The starting design is a nanobody directed against a head decoration protein from Pseudomonadota.

Target sequence: MTVLTQPPGMGDVLKYELNPNFTRESVTLLAGAAYPVGAVLGRITASGKYKLATSGGTDGAQTAAAVLLYAVDATAADASALVVTRGPAIVSKAALVFDATVDDPAKTVTKHGQLTALGIIPRDTA

Starting nanobody sequence: QVQLQESGGGLVQAGGSLRLSCAASGTSGRVLVMGWYRQAPGKERELVASILDEGIANYADSVKGRFTISRDNAKNTVYLQMNSLKPEDTAVYYCAVDVLYDDDYENARKYWGQGTQVTVSS

Residues are numbered sequentially along each chain, not by an antibody scheme. All structures and binding outcomes here are predicted, and none has been measured.

The nanobody sits on the target using all three CDRs and some framework. Leu32 and Val33 of CDR1, and Asp98, Tyr105 and Ala108 of CDR3, gather around the target's Tyr16. In CDR2, Ser50, Leu52 and Asn58 lie against the target's Pro88, while Asp53 and Glu54 form salt bridges with its Arg123. From the framework, Leu47 covers the target's Leu18 and Phe22, and Asp61 pairs with its Arg86. Each mutant is built on and compared with the incumbent, the best design so far, which at first is this one.

Were the binder to take on S50G, the predicted result would be a loss of binding. Ser50 rests on the target's Pro88, whereas glycine, with no side chain, only grazes Pro88 and Leu18. The binder's Asn58 also leaves Pro88 and its Asp53 loses the salt bridge to Arg123. A few contacts form elsewhere, but apparently do not make up for this.

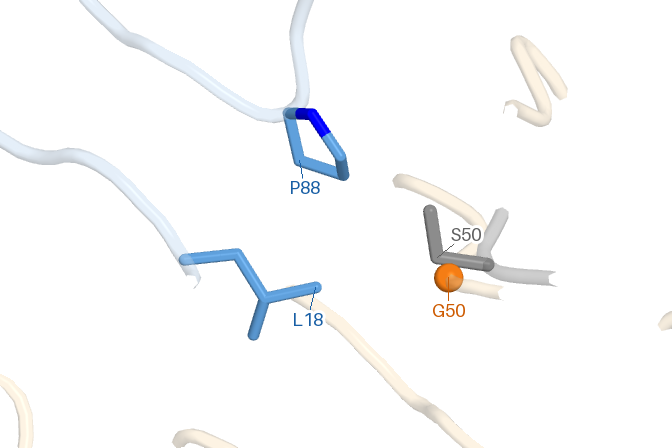
S50G beside the target's Leu18 and Pro88, with the old side chain in gray, the new in orange and target residues in blue. Throughout, dashed lines are the polar contacts of just the one model drawn; some don't hold up in repeat predictions, and the text doesn't count them.

Following S50M and N58I, predicted affinity decreases relative to the incumbent. Met50 reaches the target's Leu18 as well as Pro88, but the binder's Val33 loses Leu18, possibly through crowding. Ile58 keeps Asn58's packing on the target's Phe22, Gly87 and Pro88 and adds Gly119, but its side chain cannot hydrogen-bond to the Leu118 backbone as asparagine does. Either mutation could be responsible.

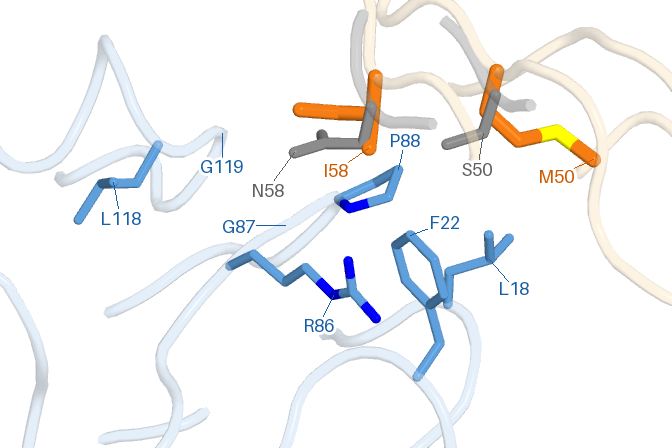
S50M and N58I with the target's Leu18, Phe22, Pro88 and Leu118.

All told, the mutant with Y59L and K110H is predicted to bind more strongly, and it becomes the incumbent. In CDR2, the backbone hydrogen bond from Tyr59 to the target's Arg86 gives way to glancing contact of Leu59 with Phe22 and Arg86. Position 110 in CDR3 only brushes the target's Leu18, before and after. The binder's Leu32 picks up the target's Ile90, but the contacts do not really explain the gain, and neither mutation can be credited alone.

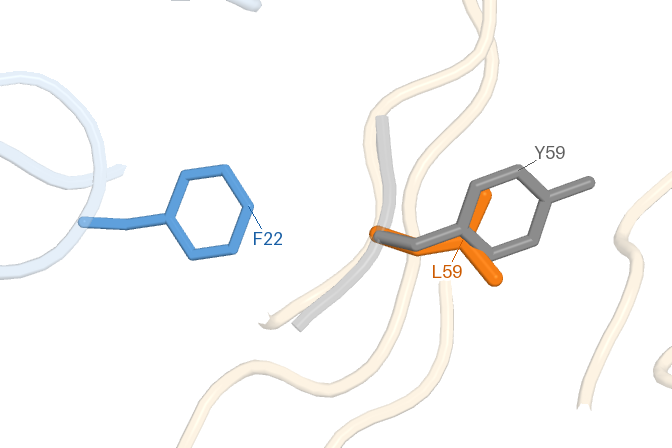
Y59L next to the target's Phe22.

With N58S, the expected result is a large loss of binding. The shorter serine still touches the target's Phe22, but gives up packing on Gly87 and hydrogen-bonds to the Gly87 backbone instead of that of Leu118. This suggests that a polar group alone is not enough, and that asparagine's reach to Leu118 matters.

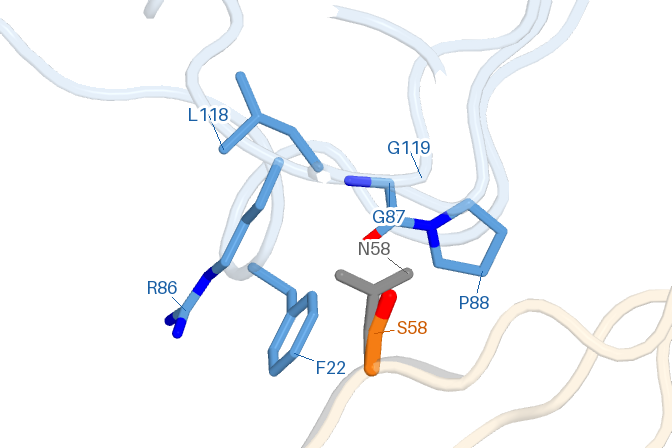
N58S among the target's Phe22, Gly87 and Leu118.

After V33P and Y105F, computed affinity falls sharply. Pro33 keeps the target's Tyr16 and Leu18 but loses Pro88. Tyr105 spans the target's Lys15, Tyr16, Ile90, Arg123 and Thr125 and hydrogen-bonds to Arg123, while phenylalanine, lacking the hydroxyl, retains only Tyr16 and Ile90. The binder's Ala108 also comes off Tyr16. Both sites lose contacts, so both may contribute.

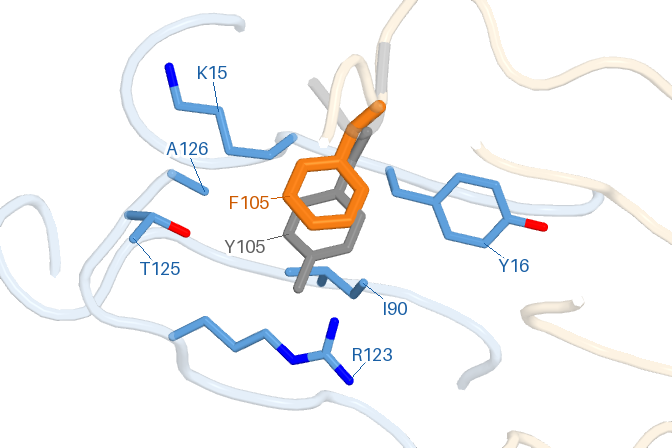
Y105F with the target's Lys15, Tyr16, Ile90, Arg123 and Thr125.

The mutant combining N58S and L59Y is predicted to bind far more weakly. Ser58 again trades the hydrogen bond to the target's Leu118 for one to Gly87, and the restored Tyr59 only skims Phe22 and Arg86. Since N58S alone fares similarly, serine is the likely cause, and the original neighbor does not rescue it.

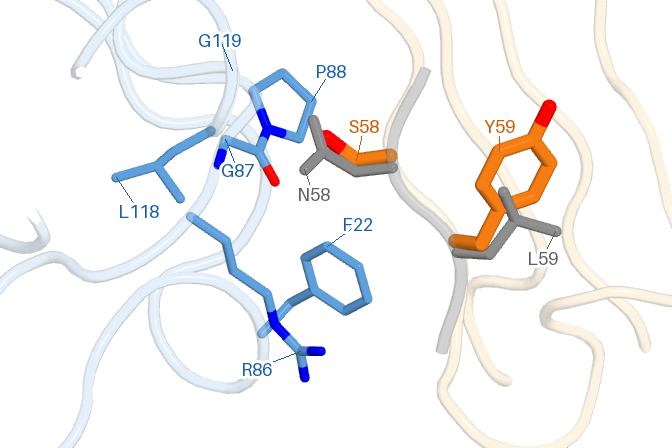
N58S and L59Y near the target's Phe22, Arg86, Gly87 and Leu118.

Were the binder to acquire S50H and Y105R, the modelled result would be a severe loss of binding. The mutant cannot be placed on the target with confidence, so its contacts are unknown. Histidine may be too bulky beside the target's Pro88, and arginine would bring positive charge to where Tyr105 lies between the target's Lys15 and Arg123. Both explanations are conjecture.

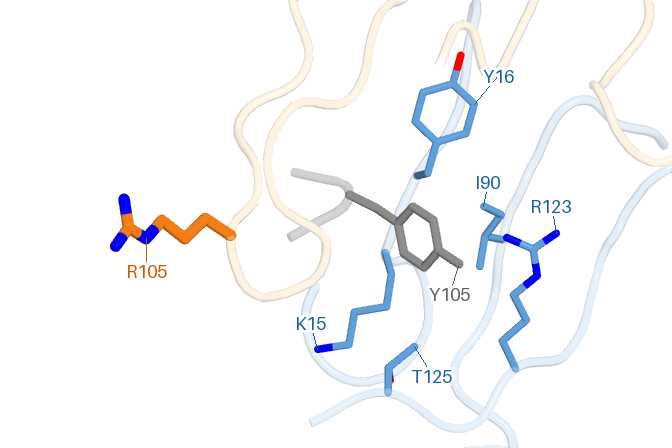
Y105R laid onto the incumbent's pose, near the target's Lys15, Tyr16 and Arg123.

Following S50A, predicted affinity increases, and the mutation is carried forward. Alanine packs on the target's Pro88 just as serine does, and no other contact changes. A methyl group plausibly suits the nonpolar proline ring better than a hydroxyl with no partner on the target, while still supplying the contact that glycine lacks.

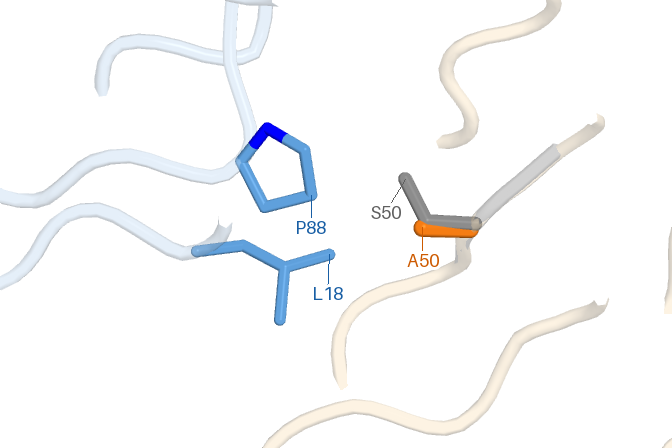
S50A with the target's Leu18 and Pro88.

On its own, V33P is computed to make the binder hold the target more weakly. Val33 touches the target's Tyr16, Leu18 and Pro88, but proline keeps only Tyr16. In CDR3, Tyr105 loses its packing on the target's Arg123 and Ala108 loses Tyr16. Proline restricts the backbone and removes its amide hydrogen, which may unsettle the neighboring loops.

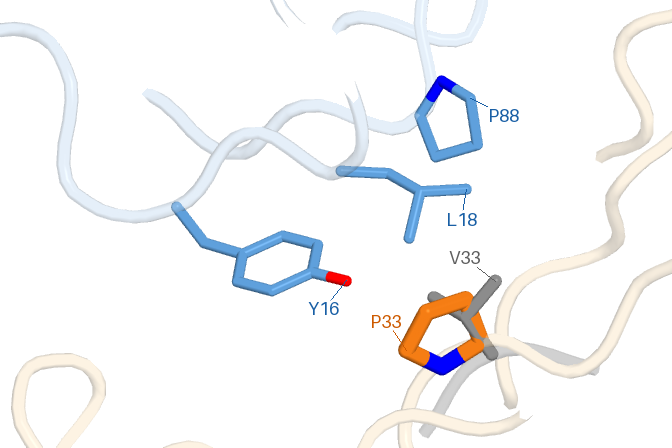
V33P facing the target's Tyr16, Leu18 and Pro88.

With D98E, the prediction is essentially no change in binding, and Asp98 stays. Both acids hydrogen-bond to the target's Tyr16. The longer glutamate packs on Leu18 instead of Tyr16, and the binder's Tyr105 loses its packing on Arg123. Either length seems acceptable with the hydrogen bond in place.

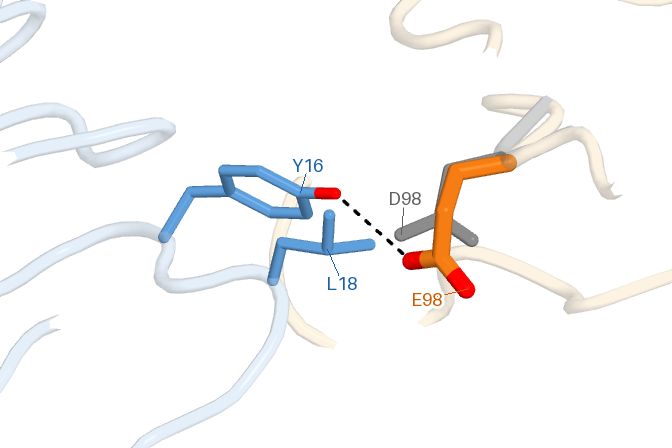
D98E alongside the target's Tyr16 and Leu18.

After L52F, modelled affinity rises, making this mutant the incumbent. Leu52 touches the target's Pro88 and Ile121, and phenylalanine keeps both while adding Tyr16, Ala89 and Ile90. The broad ring probably covers this largely hydrophobic patch more fully, outweighing the contact that the binder's Val33 loses with Pro88.

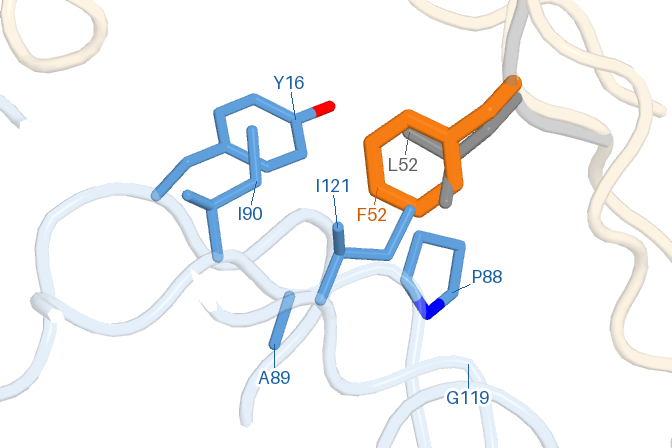
L52F with the target's Tyr16, Pro88, Ala89, Ile90 and Ile121.

Overall, the V33F mutant is expected to bind more weakly. Phe33 keeps the target's Tyr16 and exchanges Leu18 for Pro88, but the binder's Ala50 loses Pro88 and its Phe52 loses both Tyr16 and Pro88. The new ring seems to compete with its neighbors for the same surface, and a new salt bridge from the binder's Glu106 to the target's Lys15 does not compensate.

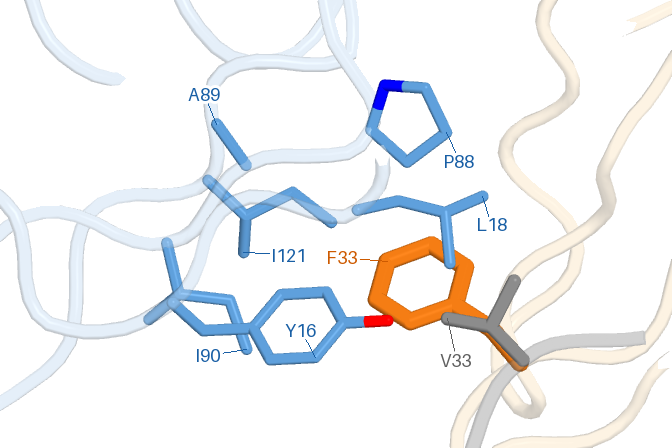
V33F near the target's Tyr16, Leu18 and Pro88.

Were the binder to take on F52S, the predicted outcome would be weaker binding. Serine makes no lasting contact with the target, leaving behind the whole patch that the ring covers. The binder's Val33 regains the target's Pro88, but this seems a poor substitute for a large side chain at position 52.

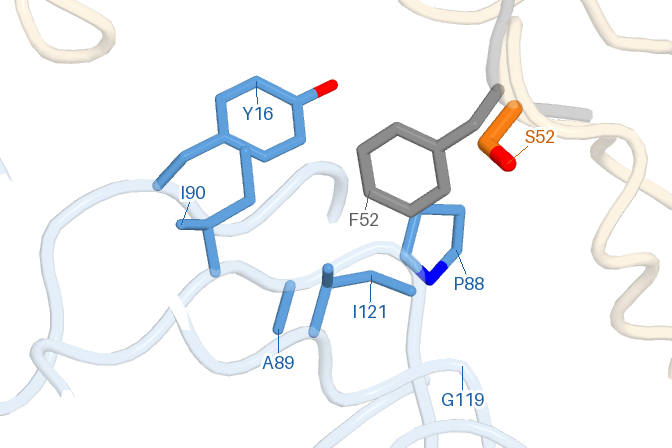
F52S with the target's Tyr16, Pro88, Ala89, Ile90 and Ile121.

Following I56L and N58L, computed affinity decreases. Both leucines keep the earlier packing, position 56 on the target's Thr116 and Ile121 and position 58 on its Phe22, Gly87 and Pro88, and both add Gly119. The binder's Glu106 also gains a backbone hydrogen bond with the target's Lys15. The missing hydrogen bond from position 58 to the target's Leu118 is a plausible cause, though I56L is not tested alone.

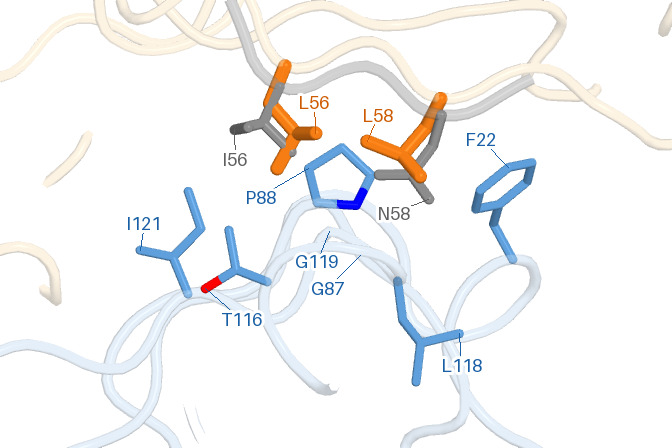
I56L and N58L with the target's Phe22, Thr116, Leu118, Gly119 and Ile121.

The N58A mutant is predicted to bind the target more weakly. Alanine still touches the target's Phe22 and Gly87, but loses Pro88 and the hydrogen bond to Leu118, and the binder's Ala108 leaves Tyr16. Serine, isoleucine, leucine and alanine all lack that bond, which points to the asparagine amide as the important feature.

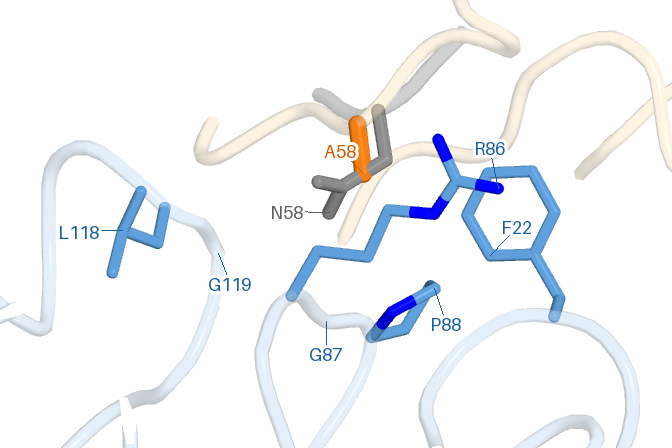
N58A beside the target's Phe22, Gly87, Pro88 and Leu118.

With F52Y, the expected result is about the same binding, so Phe52 remains. Tyrosine keeps the target's Pro88, Ile90 and Ile121, adds Gly119, and hydrogen-bonds to the backbone of Ala89 and Gly119. However, both it and the binder's Tyr105 lose packing on the target's Tyr16. These gains and losses may roughly cancel.

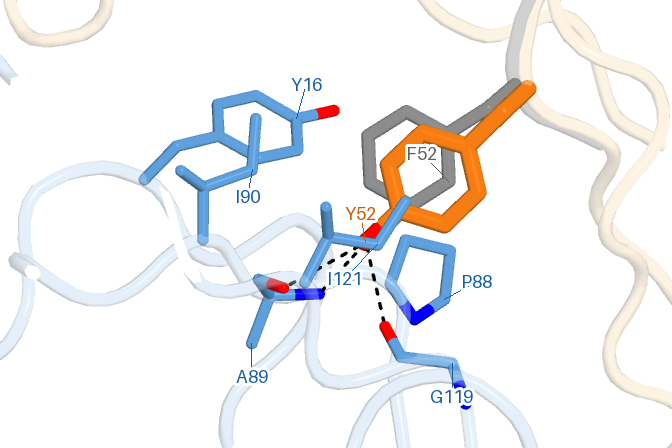
F52Y with the target's Tyr16, Pro88, Ala89, Gly119 and Ile121.

After I56F, predicted affinity drops. Phenylalanine touches the same target residues as isoleucine, Thr116 and Ile121, so the contacts do not explain the decline. The flat ring may simply fit less well than the branched side chain.

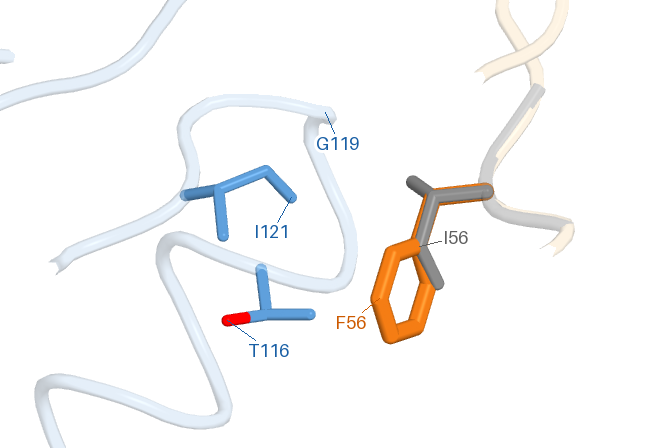
I56F against the target's Thr116 and Ile121.

The best design overall carries S50A, L52F, Y59L and K110H. It is predicted to bind far more strongly than the starting nanobody, and its interface is modelled with confidence.

Final sequence: QVQLQESGGGLVQAGGSLRLSCAASGTSGRVLVMGWYRQAPGKERELVAAIFDEGIANLADSVKGRFTISRDNAKNTVYLQMNSLKPEDTAVYYCAVDVLYDDDYENARHYWGQGTQVTVSS

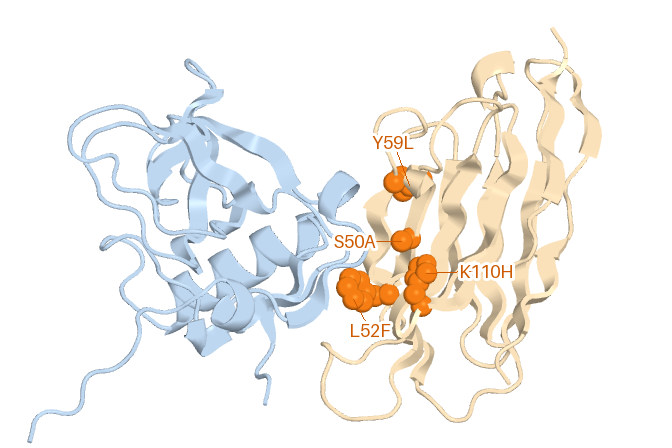
The final complex, with the target in pale blue, the binder in pale orange and side chains that differ from the start as orange spheres.

The predictions favor a binder that closely covers the target's Tyr16, Pro88, Ile90 and Ile121. On the binder, this means an aromatic ring at 52, either phenylalanine or tyrosine, with a small nonpolar alanine at 50, valine at 33 and isoleucine at 56. They also favor keeping particular hydrogen bonds: Asn58 to the target's Leu118 backbone, and aspartate or glutamate at 98 to its Tyr16. Tyr105, which bonds to the target's Arg123, is best kept, although it is only ever changed alongside another mutation. Leu59 and His110 are favored as a pair, for unclear reasons.

The changes to avoid, on these predictions, are glycine at 50, proline or phenylalanine at 33, serine at 52, phenylalanine at 56, and any of the tested replacements for Asn58, especially serine. Bulky residues at 50 and positive charge at 105 are also suspect, on evidence from double mutants only. Added bulk appears to help where it reaches more hydrophobic target surface, but not where it displaces neighbors or costs the bond to the target's Leu118.